# A minibinder at the surface of an Aureitalea marina restriction endonuclease

The target was a restriction endonuclease from Aureitalea marina, or possibly one domain of it.

Target sequence: MTSTQFTEKVIELYSQARYSSYYHPKIRRGRSHTISARVEDLLAAFLGFNLMKDFDIYVDQPITIIGLKKQLYPDIILSEQGVLKSFIDVKMDLGWKRDGFVKFCFDKDREIQSTLSRKYSLKDGLTKTVSTGHIS

Starting binder: QRIRARAKVIQLPRGRNILDITFRDIDDDDDDDEGDLLIYIQNVDEETSDEISALMNEVAGEVQAWGEQAEQQ

Predicted structure:
Amino acid sequence: MTSTQFTEKVIELYSQARYSSYYHPKIRRGRSHTISARVEDLLAAFLGFNLMKDFDIYVDQPITIIGLKKQLYPDIILSEQGVLKSFIDVKMDLGWKRDGFVKFCFDKDREIQSTLSRKYSLKDGLTKTVSTGHIS
Amino acid sequence: QRIRARAKVIQLPRGRNILDITFRDIDDDDDDDEGDLLIYIQNVDEETSDEISALMNEVAGEVQAWGEQAEQQ
């Protein structure tokens, strides 16, 4: 998947979000569908095709920080051989609440900084296997 | 259907990036239809940060090119 294809697919997702999933002449959709989950899946695939490193890419995977009794819920995680290297969050439709995004970024930065060099655990959503590793 | 899209990359210390994409329907004078997509990327190593930053700038360039073409049609 190229950057051009990724961009076209994002625009397509936005364009299609305006329509109801099913047709009836009396249906009037007032607002677009939320597309964040589809954008997350699309972004994960794009990163998988373009990054040089052989990352495991977790989408919507909760992790527990060992020693802090704390769970994190990043939208996407990049892991290289059990070491977490990147945390990605996708936010949509902020509108008039864009000022809250600056605070969100500062709070997330502080949160991630507190987890560096710590161990994590995660439970696979399908197999239920627990895996552990380190945050870079 | 005619969609205007604009993008920018905001680079932050310690290899963090924000890809900020704004969508708008060109034929609509009402700002309440504006869409936002913000991708906040936190990289815990420098090499991963450099790769992702390059990809995000590439995407931002593609979005800008798409927006310019839509305006000319």

Every structure and effect below was computed, by comparing predicted interfaces, and none was measured.

## The third strand and its surroundings

In round 1, the affinity of the D33E+Y40E variant was estimated to be lower than that of the starting design. Y40, on the binder's third strand, had rested against target C105 and K108. Glutamate kept the backbone hydrogen bond to target D89 but left K108 and brought a negative charge near D89, a likely source of repulsion. Binder loop residue 33 also lost its backbone bond to target Y14.

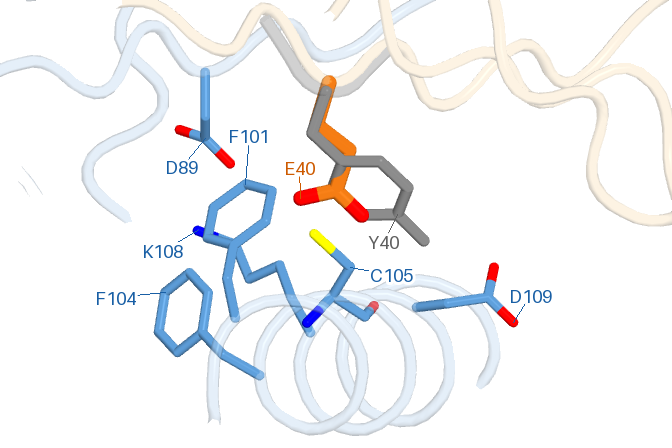
Y40E near target D89, C105 and K108, with the old side chain gray, the new one orange and target residues blue. In every panel, a dashed line is a polar contact in that particular model; the text goes by what most predictions agree on, which may be fewer bonds.

For round 2, the model suggested that Q42W+V44W+V59H greatly hindered recognition. Binder W42 exchanged contact with target K108 for D109, while W44, just past the third strand, spread across more of the target but left L116. In the binder's helix, H59 added a hydrogen bond to target S3. The added bulk may have fitted poorly, though no single mutation could be blamed.

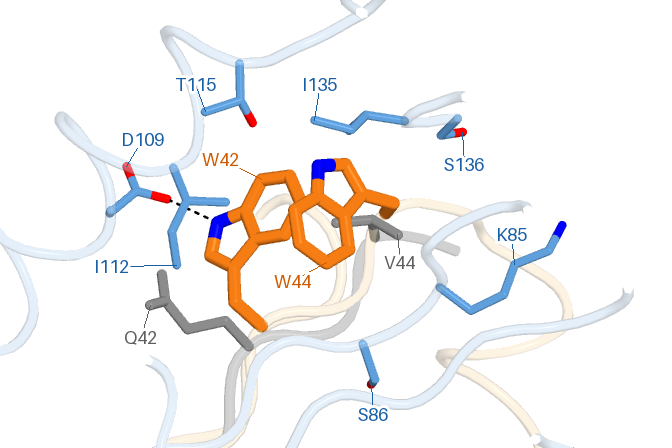
V44W and Q42W among target K85, S86, D109, I112 and S136.

Once Y40R+I52V was made in round 3, the binder was expected to grip more loosely than the starting design. Binder R40 formed a salt bridge with target D89, but the shorter V52, in the helix, nearly lost touch with target L51. Complementary charge was apparently not enough to offset losing the aromatic ring, the helix packing, or both.

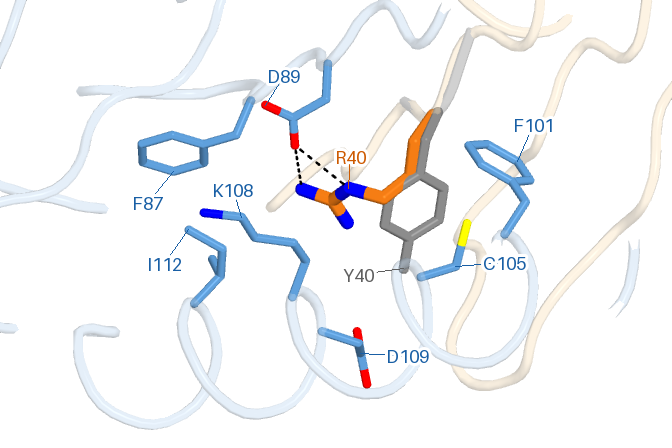
Y40R beside target D89, C105 and K108.

In round 4, F23E+Q42L was predicted to weaken binding sharply. F23, on the binder's second strand, had covered target V10, I11 and Y14. Glutamate retained Y14 and paired with target R18, but abandoned the two aliphatic residues, probably a poor exchange on a hydrophobic surface. Binder L42 kept its backbone bonds and target I112 but lost K108.

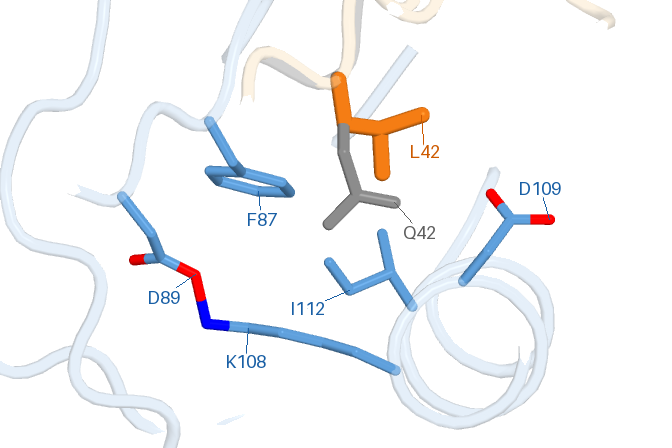
Q42L near target F87, K108 and I112.

Introducing R24N+L38Y in round 5 gave tighter predicted binding. On the binder's third strand, Y38 preserved the backbone bond to target K91 and contact with F101, while trading L94 for D93. A ring with a polar tip may suit this partly hydrophobic, partly charged site. Binder R24 had only grazed target Y14, and N24 made no lasting contact. Their contributions were not separated, and both were carried forward in the best design so far.

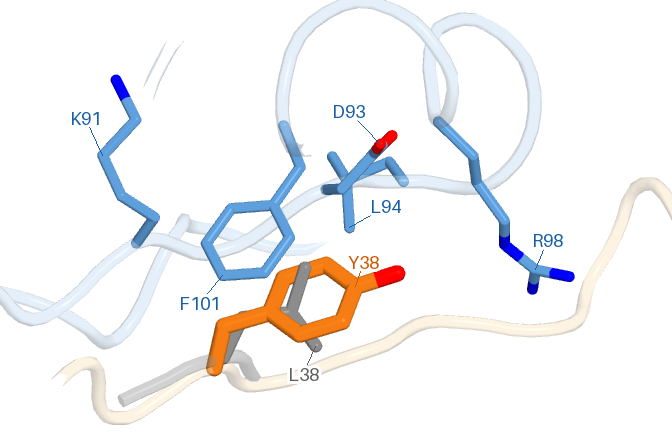
L38Y among target K91, D93, L94 and F101.

## The strand's far end and the helix

Round 6 tested Q1H+V44T, and this variant was predicted to bind about as well as the best design so far, so it was not kept. Binder V44 had nestled among target K85, F87, L116 and S136. Threonine, similarly branched but bearing a hydroxyl, lost L116 and added hydrogen bonding to the target backbone at L84 and K85, plausibly an even trade. The binder's first residue hardly engaged the target in either form.

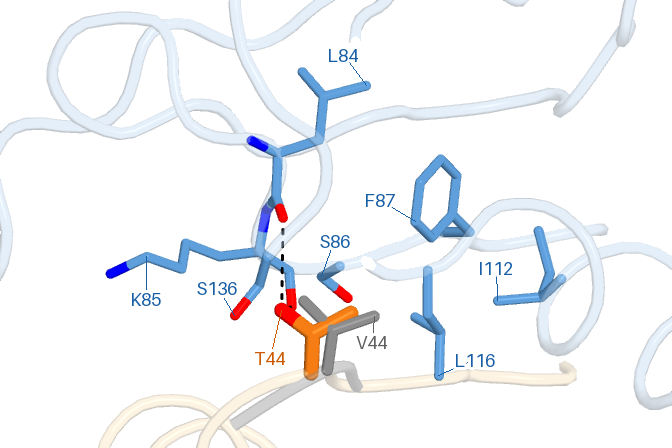
V44T beside target L84, K85, F87, L116 and S136.

In round 7, the affinity of I41V+V63A was estimated to be below that of the best design so far. On the binder's third strand, V41 still met target I88, although with a smaller side chain. In the helix, A63 scarcely reached target T7, which valine had covered. Trimming either residue could have loosened the fit.

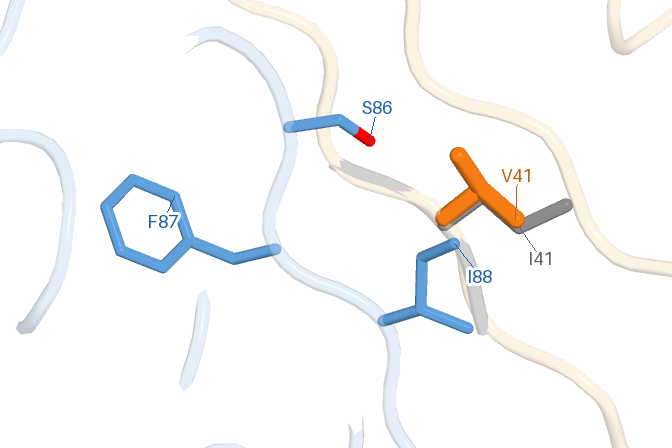
I41V beside target S86, F87 and I88.

The model suggested that Q1M+V44A, in round 8, severely hindered recognition. Binder M1 gained contact with target R18, but A44 lost the backbone bond to target K85 and nearly all of valine's packing. Since threonine had been tolerated, position 44 seemed to need enough volume to fill its recess rather than a purely hydrophobic side chain.

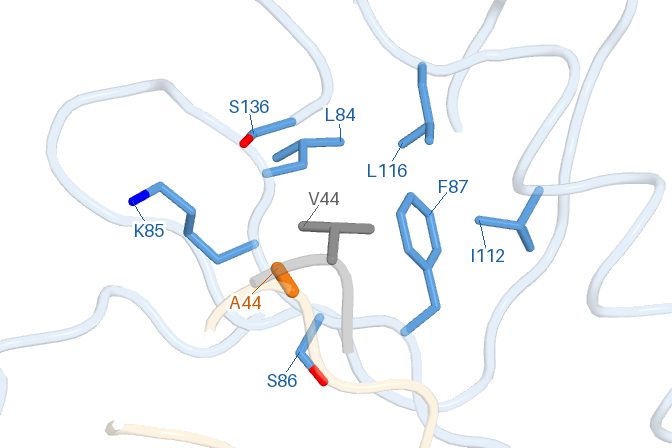
V44A among target K85, F87, L116 and S136.

With D25S+V63A in round 9, the binder was expected to grip far more loosely than the best design so far. Binder A63 again withdrew from target T7, and S25, on the second strand, gave up aspartate's slight contact with target R18. Two setbacks involving V63A suggested that valine's packing mattered, but these small contact changes did not explain the size of this one.

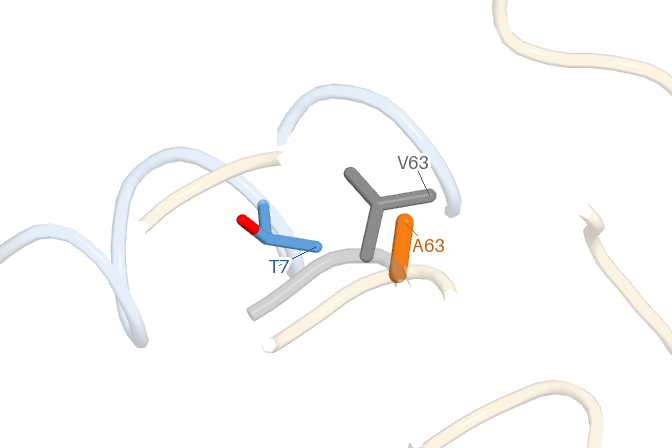
V63A opposite target T7.

In round 10, D25W+Q42Y+E62L was predicted to weaken binding. Binder W25 lay across target Y14, S15 and R18 and hydrogen-bonded to Y14. However, binder Y42 lost glutamine's packing and hydrogen bond with target K108, and L62, in the helix, lost its hold on target T4. Every replacement of Q42 had now accompanied a decline, hinting that a slender polar side chain suited it, though none was tested alone.

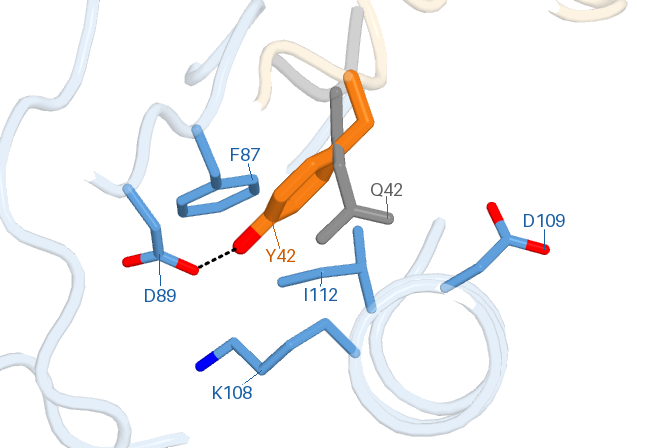
Q42Y near target F87, K108 and I112.

## The flanking strands and loops

Introducing I3V+Y40L in round 11 gave looser predicted binding. V3, on the binder's first strand, kept target Y14 but lost S15. Binder L40 lay against target F104, C105 and K108 but could not reproduce tyrosine's hydrogen bond to the C105 backbone. With acidic, basic and aliphatic replacements all appearing in poorer designs, tyrosine's size and shape probably suited this site.

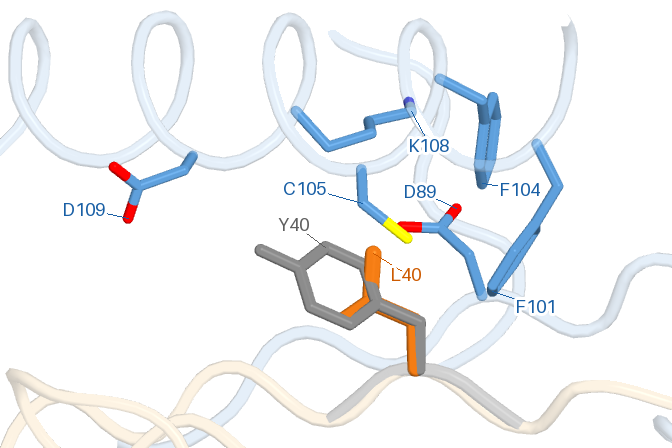
Y40L among target D89, F104, C105 and K108.

Round 12 brought R14E+F23I, a variant predicted to bind much worse than the best design so far. Binder loop residue R14 had formed a salt bridge with target D109 and touched Q113. Glutamate lost both and set like charges together. Because binder I23 still contacted target I11 and Y14, the charge reversal was the likelier cause.

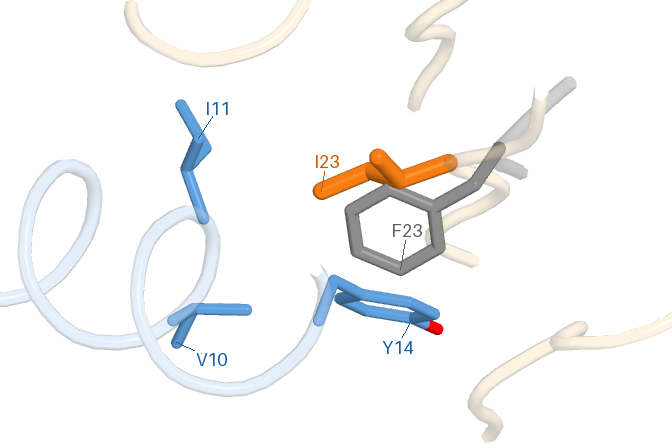
F23I facing target V10, I11 and Y14.

In round 13, the affinity of D32N+E47D was estimated to be close to that of the best design so far, which was retained. Binder loop residue 32 remained at the fringe, near target L94. In the helix, the shorter D47 lost the salt bridge to target K53, but binder D45 formed one instead, perhaps compensating.

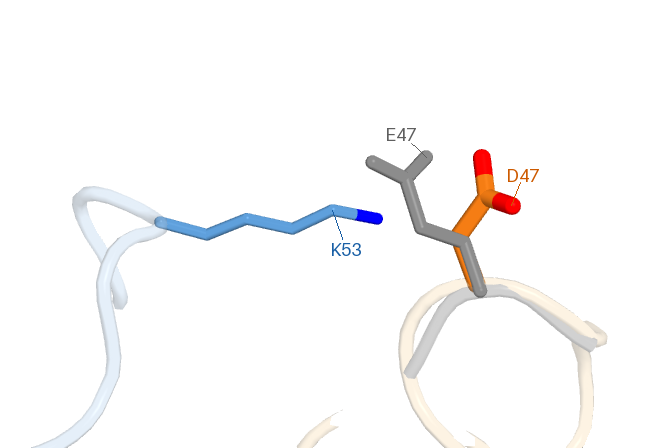
E47D beside target K53.

For round 14, the model suggested that E34A+V44T+E62A had little effect on recognition, and none was adopted. Binder loop residue 34 traded its salt bridge with target R98 for backbone bonds to G95 and R98. Binder T44 again bonded to the target backbone, while A62 kept target S3 but lost T4 and T7. Both glutamates appeared dispensable in this combination.

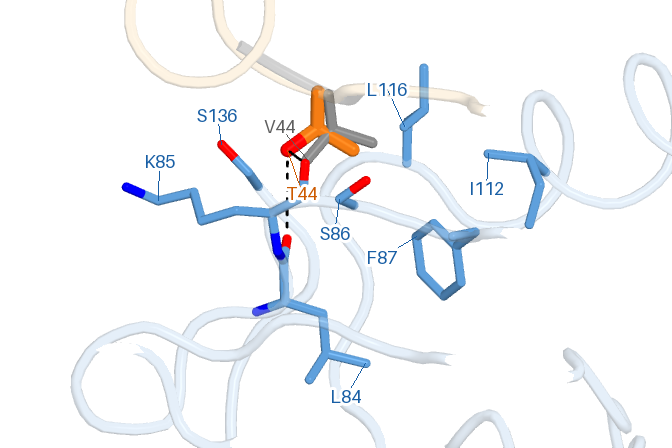
V44T near target L84, K85, F87 and S136.

Once G35V+N43S+V44T was made in round 15, the binder was expected to grip more tightly than the best design so far, and all three were carried forward. G35, at the start of the binder's third strand, had only brushed target D93, whereas valine reached target Y14, M92 and L94. Binder S43 preserved the hydrogen bond to target S86, and T44 now touched target L116 and hydrogen-bonded to S136. Filling the hydrophobic space at position 35 was a plausible source of the gain, although the neighbouring S43 and T44 may also have cooperated.

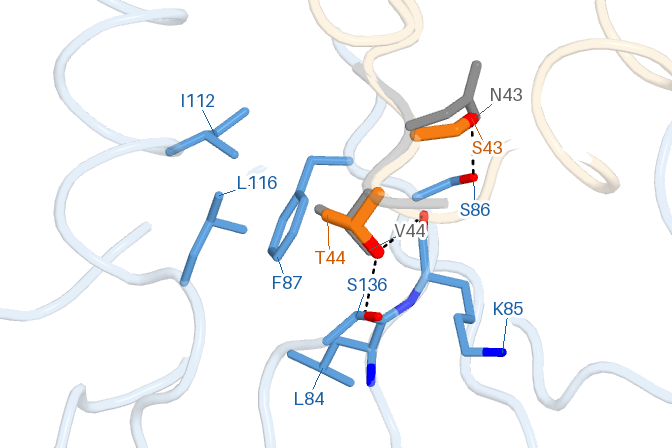
V44T and N43S beside target L84, K85, S86, L116 and S136.

## The hydrophobic surfaces and their rim

In round 16, Q1R+L37A was predicted to weaken binding greatly. L37, on the binder's third strand, had reached target V39, whereas alanine touched only M92, which binder V35 no longer contacted. Binder R1 also placed a positive charge beside target R18. A gap in the hydrophobic packing and charge repulsion could both have contributed.

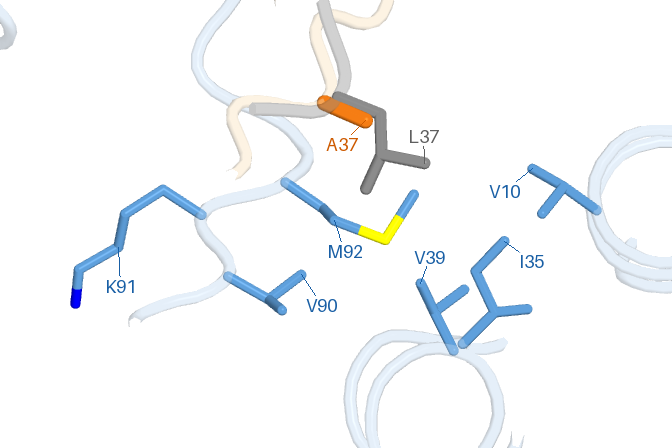
L37A near target I35, V39 and M92.

Introducing I3V+F23L+E62A in round 17 left predicted binding steady, and the mutations were not kept. Binder L23 held target Y14 but lost I11, which binder V3 picked up. Likewise, A62 left target T7 while binder W66 reached it. Neighbours seemed able to cover for smaller side chains here, and the tolerance of I3V pointed to Y40L as the likelier liability in round 11.

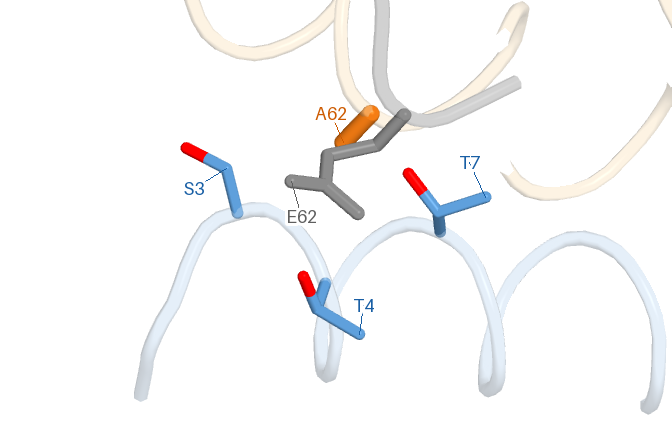
E62A opposite target S3, T4 and T7.

Round 18 combined R14Y+F23Q+E51V, and the variant was predicted to bind far worse than the best design so far. Binder Y14 lost arginine's salt bridge with target D109, and binder Q23 left target I11 and only skimmed target Y14. In the binder's helix, V51 kept target L51 but lost both packing and a hydrogen bond with M52. Any of these losses could have contributed.

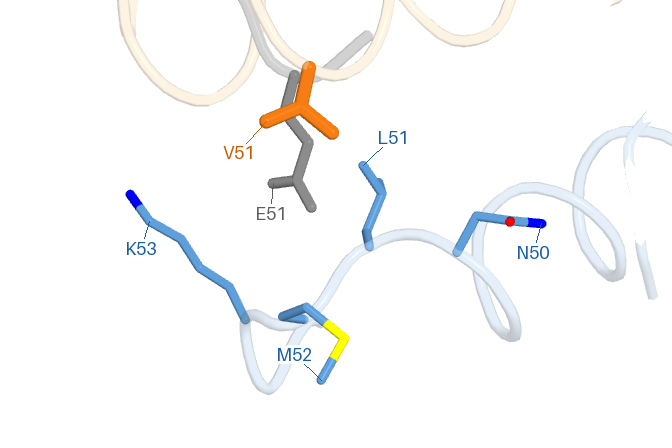
E51V beside target N50, L51, M52 and K53.

## What the target wants from a binder

The best design overall came from round 15 and carried R24N+G35V+L38Y+N43S+V44T. It had a confidently predicted interface and was expected to bind better than the starting design.

Final binder: QRIRARAKVIQLPRGRNILDITFNDIDDDDDDDEVDLYIYIQSTDEETSDEISALMNEVAGEVQAWGEQAEQQ

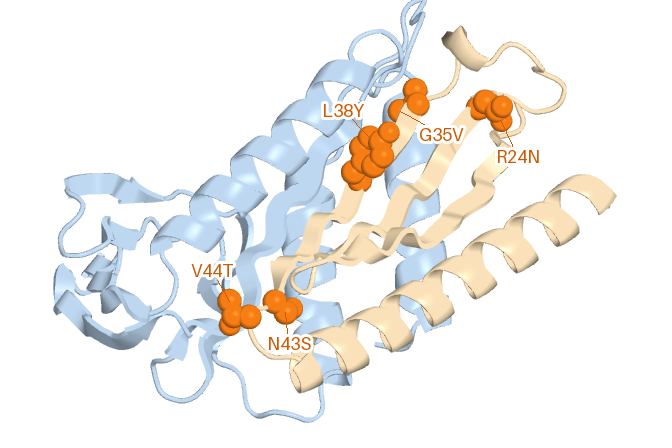
The final complex, with the target pale blue, the binder pale orange and side chains that differ from the start as orange spheres.

The predictions favored a binder whose third strand and following loop paired, backbone to backbone, with target K85 through D93. Along this stretch, the preferred binder residues were valine at 35 against target Y14, M92 and L94, leucine at 37 against target V39, tyrosines at 38 and 40 against target F101 and C105, and glutamine at 42 near target D109 and I112. Binder position 43 accepted serine or asparagine, and 44 suited threonine or valine. These preferences were inferred from combined mutations.

Around the strand, the predictions favored binder R14 opposite target D109 and a hydrophobic residue at 23 over target Y14. They also favored keeping the binder helix intact, with V59 against target F6 and F46, V63 against target T7, and E51 and I52 beside target L51. Binder positions 3, 32, 34, 47 and 62 tolerated the changes tried in at least one combination.

The predictions argued against alanine at binder positions 37, 44 and 63, bulky rings at 42 and 44, polar residues at 23, and like charges facing target D89, D109 or R18. New salt bridges did not rescue designs that had also given up close hydrophobic packing.